The target is a sulfurtransferase TusA family protein from Reinekea.

Target sequence: MSVHQNHTEQESRLRIDTKTMRCPMPLLKLKMALSQCQVGTCIELEATDAGSKKDIPAYIELTKHRLVEQRDADGVYTFCIIKGE

Starting antibody Fv, its heavy (HC) and light (LC) chains each numbered sequentially: VH: QVQLVESGGGVVKPGGSLRVSCVVSGFTFSDYLMHWVRQAPGKGLEWVSSISLSGGWINYAESVKGRFTISRDNAKNSLYLQMNSLRAEDTAVYYCARDDFLKEDSGSLDPWGQGTLVTVSS VL: QAVVTQPPSVSGAPGQRVIISCTGSGSGNIFRKYVHWYQQLPGTAPKLLIYGDNKRASGVPDRFSGSKSGTSASLAITGLQAEDEADYYCQSGLSTGRVVFGGGTKLTVL

Modelled complex:
């Protein structure tokens, strides 16, 4: 008997792990996630591809999405993006 | 009800230091990116600094870089701006403002505090 | 690099319509992002007026409206009233986490 013990977390947060991927895959995964989520969704993306440090902010600048966090910890880059219209 | 209250303004000599604070209530402080914005007497609004939810991403206006330090203590619902090497042109009312990026696809600043006046005078 | 320009002042008589412009220039298209507008009454903190290009903040009368086209945004005020005399600022943001304000426009009601 499956009981719905997995409470649905708020759909406001998505995590995308691209740490094993190279350019252009981190950006493509981000674009795909943004196309499939609702406005206001927070996407947290992790990457190790150095090109992502320039490519992701540059892409977001051209859109209504909002970059609200960018960290570099031991070669793991973390981006938090809020879906805009 | 959401409130932002700045304090710590005052008169300081050029080259001196001052810390202004913003205490918030009525919302989950740790869920919001925060800003400092200043306004010199008779002048327009000038963005000063922003700090991310965790404090892991900080940005400064070029005019204050190296002299000002933004920080936050989420446990105390407090935002800070440490201002060092103060100059006459830093004289302004300093506002804290909440970045409401979670509200309706918006990145607007709402609400603002009442401001605290910093005067740099010899 | 990005610069947001507003006229320093505009004026109108009661009941008239005024438009306050907000123009982006410099590198990058700063106006691909949302533009927000703030009203600052004399001696008070700024208050959110228009957000998301064209949405009114709570309590803002419908005689205030916002629009955006290309590198230009506008705040329109119809049925001008004496209490509308204030400074008005547009604001947009950059992907680097920075916020950019226009220089502000003083509205005088004649």
């Amino acid at each position: 008997m499956s009981v719905h013990q997995n409470h649905t977390e708020q759909e406001s947060r998505l995590r995308i792990d691209t740490k094993t991927m190279r350019c252009p895959m981190p950006l493509l995964k981000l674009k795909m996630a943004l196309s499939q989520c609702q406005v206001g969704t927070c996407i947290e993306l992790e990457a190790t591809d150095a090109g992502s440090k320039k490519d992701i902010p540059a892409y977001i600048e051209l859109t209504k999405h909002r970059l609200v966090e960018q960290r570099d910890a031991d070669g793991v880059y973390t981006f938090c993006i809020i879906k805009g219209e | 009800q959401v409130q932002l209250v700045e304090s710590g303004g005052g008169v300081v000599k050029p080259g001196g230091s001052l810390r202004v604070s913003c205490v918030v209530s009525g919302f989950t402080f740790s869920d919001y990116l925060m800003h400092w914005v200043r306004q010199a007497p008779g002048k327009g609004l000038e963005w000063v600094s922003s700090i991310s939810l965790s404090g892991g991403w900080i940005n400064y206006a070029e005019s204050v870089k190296g002299r000002f330090t933004i920080s936050r203590d989420n446990a105390k619902n407090s935002l800070y701006l440490q201002m060092n090497s103060l100059r006459a042109e830093d004289t302004a009312v300093y506002y804290c403002a909440r970045d409401d990026f979670l509200k309706e696809d918006s990145g607007s600043l709402d609400p603002w505090g009442q401001g605290t006046l910093v005067t740099v005078s010899s | 690099q990005a610069v947001v320009t507003q006229p320093p002042s505009v004026s109108g008589a009661p009941g008239q319509r005024v438009i306050i412009s907000c123009t982006g220039s410099g590198s990058g298209n700063i106006f691909r992002k949302y533009v927000h507008w703030y009203q600052q009454l004399p001696g008070t903190a700024p208050k959110l007026l228009i957000y998301g290009d064209n949405k009114r903040a709570s309590g803002v009368p419908d005689r205030f409206s916002g629009s955006k086209s290309g590198t230009s945004a506008s705040l329109a005020i119809t049925g001008l009233q004496a209490e509308d005399e204030a400074d008005y600022y547009c604001q947009s943001g950059l992907s680097t986490g920075r916020v950019v304000f226009g220089g502000g426009t003083k509205l005088t009601v004649l």

All structures and binding outcomes here are computed predictions, not laboratory measurements.

The first mutant combines HC S54A, HC G56N and LC S95G. HC Ser54 hydrogen-bonds to target Glu69, which HC Gly56 only brushes, while LC Ser95 bonds to target Glu61 and the Pro57 backbone and rests against Ile60. Against the starting sequence, the trio likely loses on binding. No reliable pose emerges. Removing two bonding hydroxyls is a plausible cause, but the three effects cannot be separated.

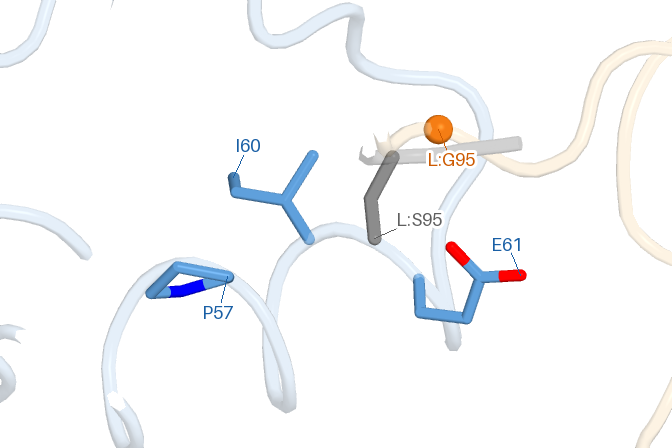
LC S95G beside target Pro57, Ile60 and Glu61, with the old side chain in gray, the new in orange and the target's residues in blue. Only one of the repeated predictions is pictured each time, with dashes for its possible hydrogen bonds; the text follows the consensus of the predictions, so the two can differ.

Next come HC L33V, LC R32L and LC K33L. HC Leu33 lies against target Val68 and LC Arg32 against Leu62, and LC Lys33 hydrogen-bonds to the target backbone at Ile60, Thr63 and His65. The prediction flags this set for a possible loss of affinity. The binder cannot be placed with confidence. Leucine cannot supply the lysine's hydrogen bonds, though the other mutations may contribute.

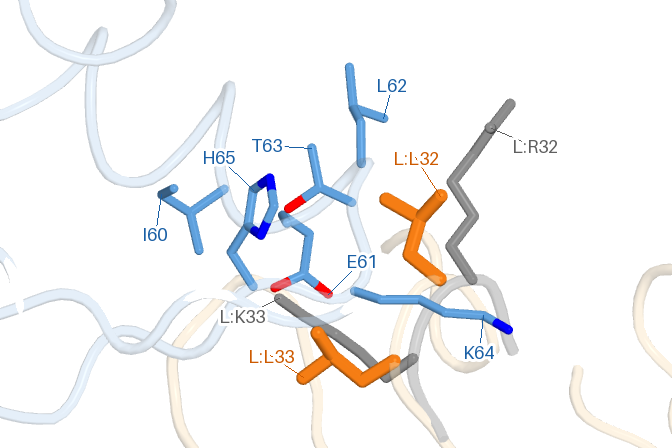
LC K33L and R32L, laid onto the parent pose, with target Ile60 through His65.

HC F101S removes a ring that sits on target Val68 and Ile82. With this mutation, the binder ends up with about the same predicted binding as before. Serine only grazes those residues and Arg66, so the ring's hydrophobic contact seems dispensable in this setting. The parent sequence stays unchanged.

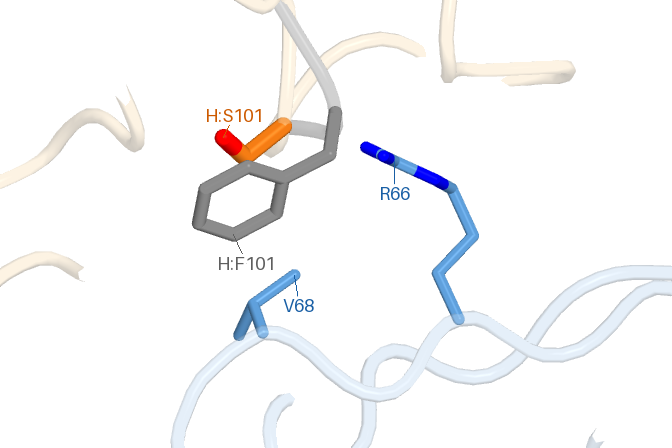
HC F101S near target Arg66 and Val68, with the old binder laid onto the new pose.

LC Y34N replaces a tyrosine that leans on target Lys64. With Y34N, the binder is expected to bind about as tightly. The shorter asparagine hardly reaches the lysine, suggesting that this aromatic contact also adds little. The mutation is not kept.

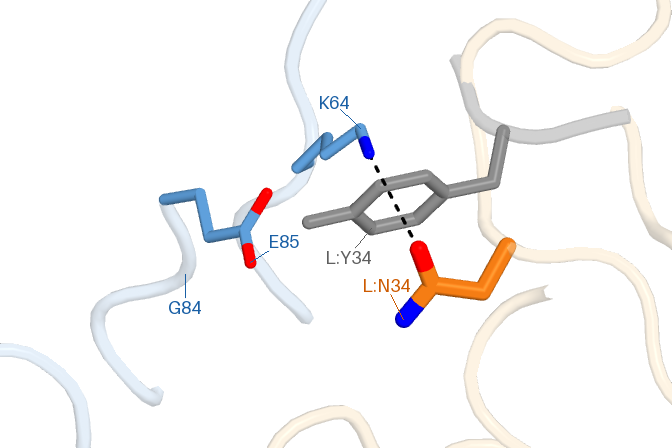
LC Y34N with target Lys64, Gly84 and Glu85.

LC K33Y changes only the lysine that bonds to the backbone of target Ile60, Thr63 and His65. For this mutant, the modelled interface binds worse, and no dependable pose is found. A slender, positively charged side chain can donate to several carbonyls at the end of a helix, which a bulky, neutral tyrosine probably cannot.

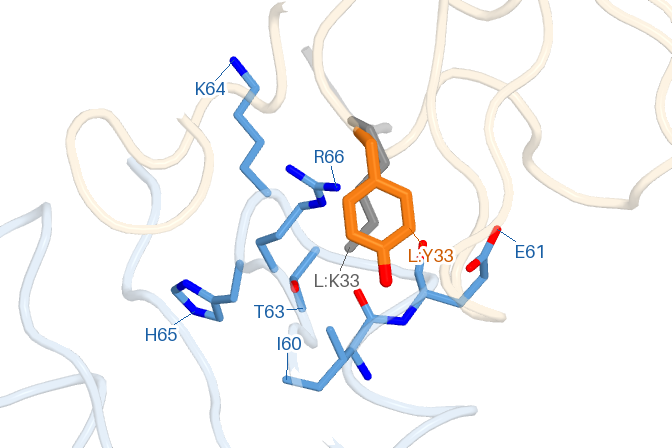
LC K33Y, laid onto the parent pose, with target residues including Ile60, Thr63 and His65.

LC L94V shortens a leucine in the third LC loop that makes only glancing contact with target Glu61. Introducing it brings a predicted improvement in binding. Valine itself merely brushes target Arg66, but three hydrogen bonds appear elsewhere: HC Leu53 pairs backbone to backbone with target Val68, the HC Gly56 backbone bonds to Glu69, and HC Trp57 bonds to the Leu67 backbone. The smaller residue may let HC settle against this target strand. This mutant becomes the parent sequence.

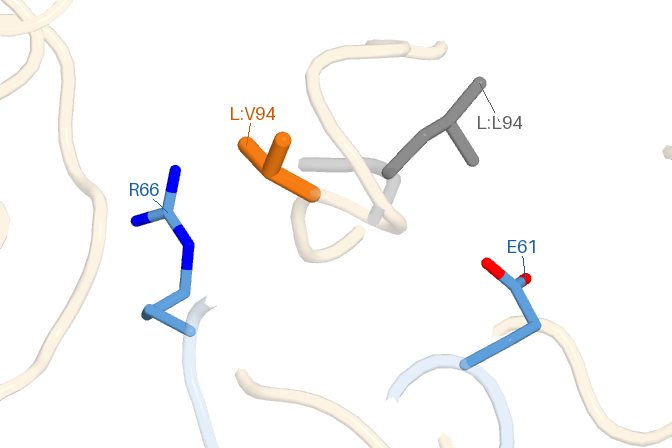
LC L94V with target Glu61 and Arg66.

HC S52A, HC G56A and LC V94K follow together. The HC Ser52 hydroxyl and Gly56 backbone both bond to target Glu69, and LC Val94 lies near target Arg66. Against the parent sequence, the combination is predicted to lose heavily on binding. It gives no trustworthy pose. A missing hydroxyl, a crowded turn and a positive charge near the arginine are all possible causes.

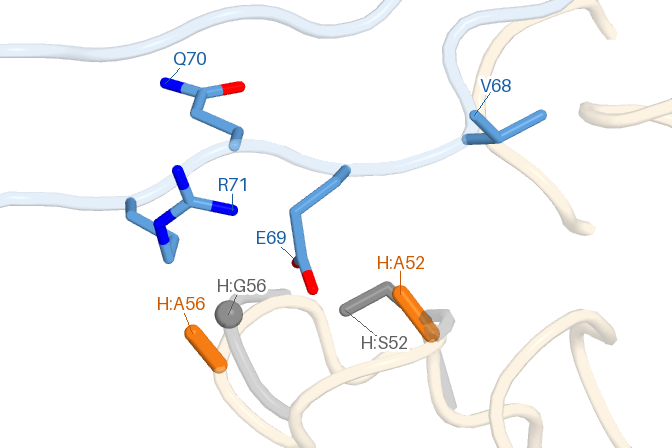
HC G56A and S52A, laid onto the parent pose, with target Val68 through Arg71.

LC K33R keeps the charge of the lysine that bonds to three target backbone sites and rests on Glu61. The prediction flags a possible loss of affinity. Arginine retains those bonds but brings its charge close to target Arg66. Although two hydrogen bonds form elsewhere, those from HC Leu53 to target Val68 and HC Trp57 to Leu67 disappear. Repulsion and a poorer fit along the strand may explain the result in this parent sequence.

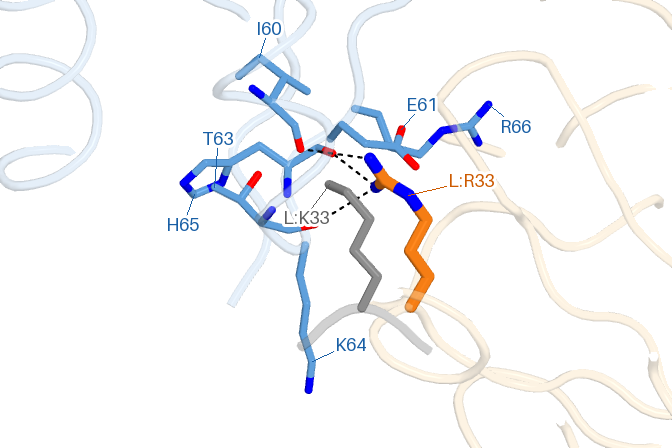
LC K33R with target Ile60, Glu61 and Thr63 through Arg66.

HC G56N, now alone, adds a side chain where the backbone bonds to target Glu69. The binder ends up with weaker predicted binding. Asparagine rests against target Arg71, but HC Leu53 loses its hold on Val68 and the HC Ser54 backbone releases Glu69. Glycine probably permits a loop shape that aligns several neighbors with the target.

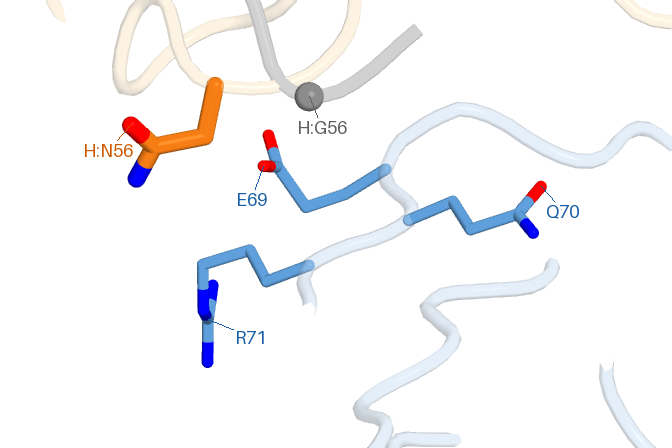
HC G56N with target Glu69, Gln70 and Arg71.

Another mutant joins HC G55F, LC R32S and LC S95G. In the parent sequence, HC Gly55 skims target Glu69, LC Arg32 lies on Leu62, and LC Ser95 only just meets Glu61. With these mutations, the binder is expected to bind much less tightly. Its placement is uncertain, so the contacts offer no explanation, though a large ring could distort the HC loop and serine could forfeit the packing on target Leu62.

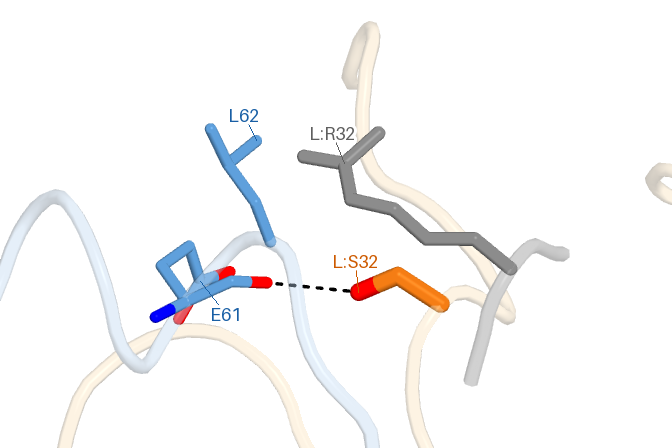
LC R32S with target Glu61 and Leu62.

LC K33D reverses the charge of the lysine held by the backbone of target Ile60, Thr63 and His65. For this mutant, the computed interface binds far worse. No credible pose results. Aspartate cannot donate the same hydrogen bonds and is probably repelled by both the carbonyl oxygens and target Glu61.

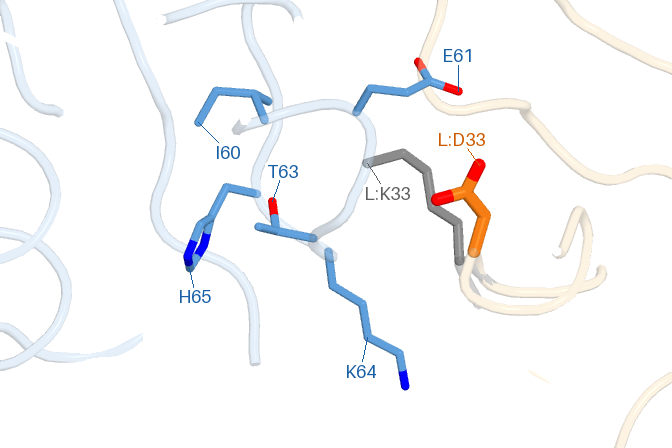
LC K33D, laid onto the parent pose, with target Ile60, Glu61 and Thr63 through His65.

HC S52G and HC W57F are combined with the reversion LC V94L. HC Ser52 bonds to target Glu69, HC Trp57 bonds to the Leu67 backbone and covers Glu69 and Gln70, and LC Val94 grazes Arg66. Introducing all three brings a steep decline in predicted binding. The complex has no well-defined pose. Two hydrogen-bond donors vanish as an earlier favorable mutation is undone, and each change may carry part of the cost.

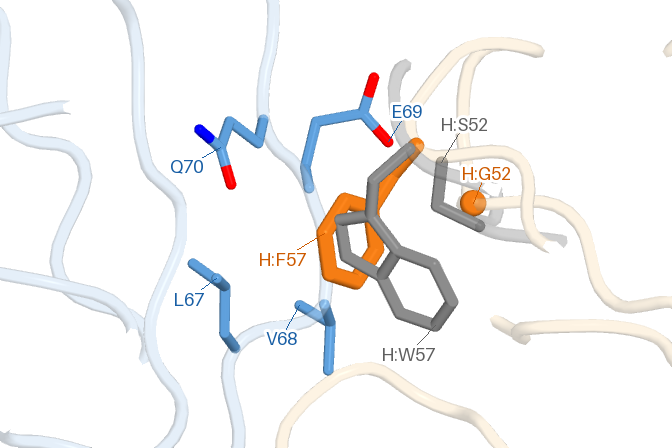
HC W57F and S52G with target Leu67 through Gln70.

LC V94N puts a polar amide in place of the valine at the edge of target Arg66. Against the parent sequence, it is predicted to win on binding by a wide margin. The LC Asn94 backbone now hydrogen-bonds to that arginine. HC Leu53 and Phe101 meet target Val3 and HC Leu102 meets His4, while HC Leu53 loses its backbone bond to Val68 and LC Lys33 its bonds to Ile60 and Thr63. Since the new bond uses the main chain, asparagine may act by reshaping the loop. This mutant becomes the parent sequence.

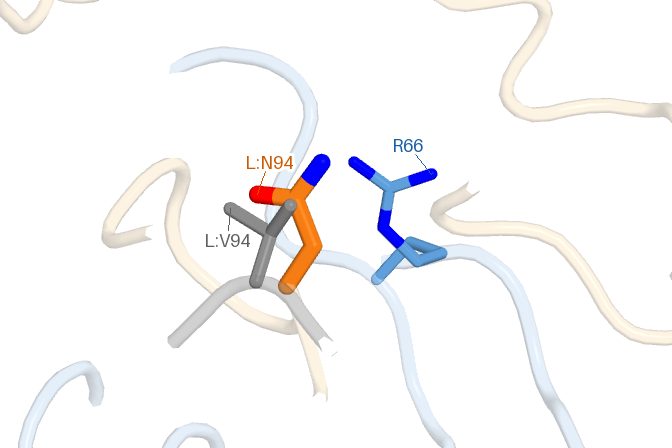
LC V94N with target Arg66.

HC W57L, HC D110G and LC K33R are then made together. HC Trp57 spans target Leu67 through Gln70 and bonds to the Leu67 backbone, while HC Asp110 has no steady partner. LC Lys33 now forms a salt bridge with target Glu61 and rests on Leu62. The prediction flags this set for a possible gain in affinity.

The pose shifts, and LC Arg33 bonds to the backbone of target Ile60, Thr63 and His65 while keeping the salt bridge. HC Leu57 and Gly110 touch the target only lightly. The backbones of HC Asp100 and LC Ser95 gain bonds to target Arg66 and Glu61, respectively, as the recently gained packing on Val3 and His4 is lost. Arginine may suit this pose, but it was unfavorable alone in an earlier parent sequence and cannot be given the credit. All three mutations are carried forward.

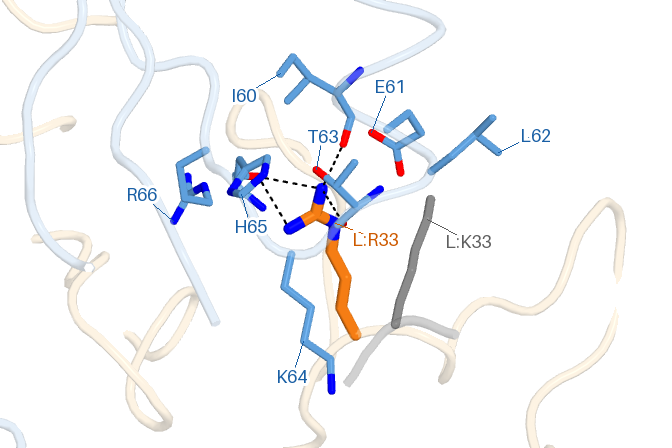
LC K33R with target Ile60 through Arg66.

HC L33N replaces the leucine lying on target Val68 with a polar residue. The binder ends up binding worse in the prediction. Asparagine scarcely reaches target Val68 or Arg66. HC Leu57 gains packing on target Leu67, but HC Asp100 loses its bond to Arg66, HC Leu102 its contact with His7, and LC Arg33 its salt bridge to Glu61. The nonpolar contact with the valine probably steadies the wider interface, and leucine is retained.

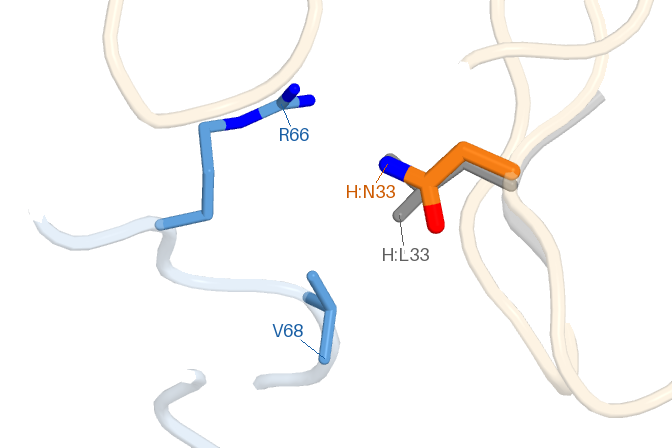
HC L33N with target Arg66 and Val68.

The best design carries HC W57L, HC D110G, LC K33R and LC L94N. It is predicted to bind far better than the starting Fv, with a confidently modelled interface.

Final sequence: VH: QVQLVESGGGVVKPGGSLRVSCVVSGFTFSDYLMHWVRQAPGKGLEWVSSISLSGGLINYAESVKGRFTISRDNAKNSLYLQMNSLRAEDTAVYYCARDDFLKEDSGSLGPWGQGTLVTVSS VL: QAVVTQPPSVSGAPGQRVIISCTGSGSGNIFRRYVHWYQQLPGTAPKLLIYGDNKRASGVPDRFSGSKSGTSASLAITGLQAEDEADYYCQSGNSTGRVVFGGGTKLTVL

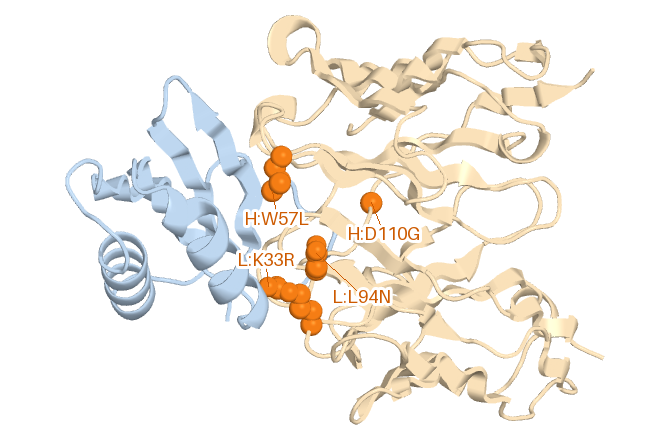
The final complex, with the target in pale blue, the binder in pale orange and the side chains that differ from the start as orange spheres.

The predictions favor a binder that holds both the target strand from Arg66 to Glu69 and the helix end and loop from Ile60 to His65. Along the strand, they favor nonpolar leucine at HC 33 against Val68 and glycine at HC 56 beside Glu69. The best design also keeps hydroxyls at HC 52 and 54 for Glu69 and a salt bridge from HC Asp99 to Arg66, though none of these is tested alone. At the helix end, LC 33 calls for a long, positively charged hydrogen-bond donor, with the choice of lysine or arginine apparently depending on the surrounding sequence. At LC 94, asparagine is preferred to valine, and valine to leucine.

The rings at HC 101 and LC 34 appear dispensable in the starting design, and the best design does without the one at HC 57. The changes to avoid, as modelled, are an acidic or aromatic residue at LC 33, asparagine at HC 33 or 56, and combinations that strip hydrogen-bond donors from, or add bulk to, the tight HC turn around target Glu69.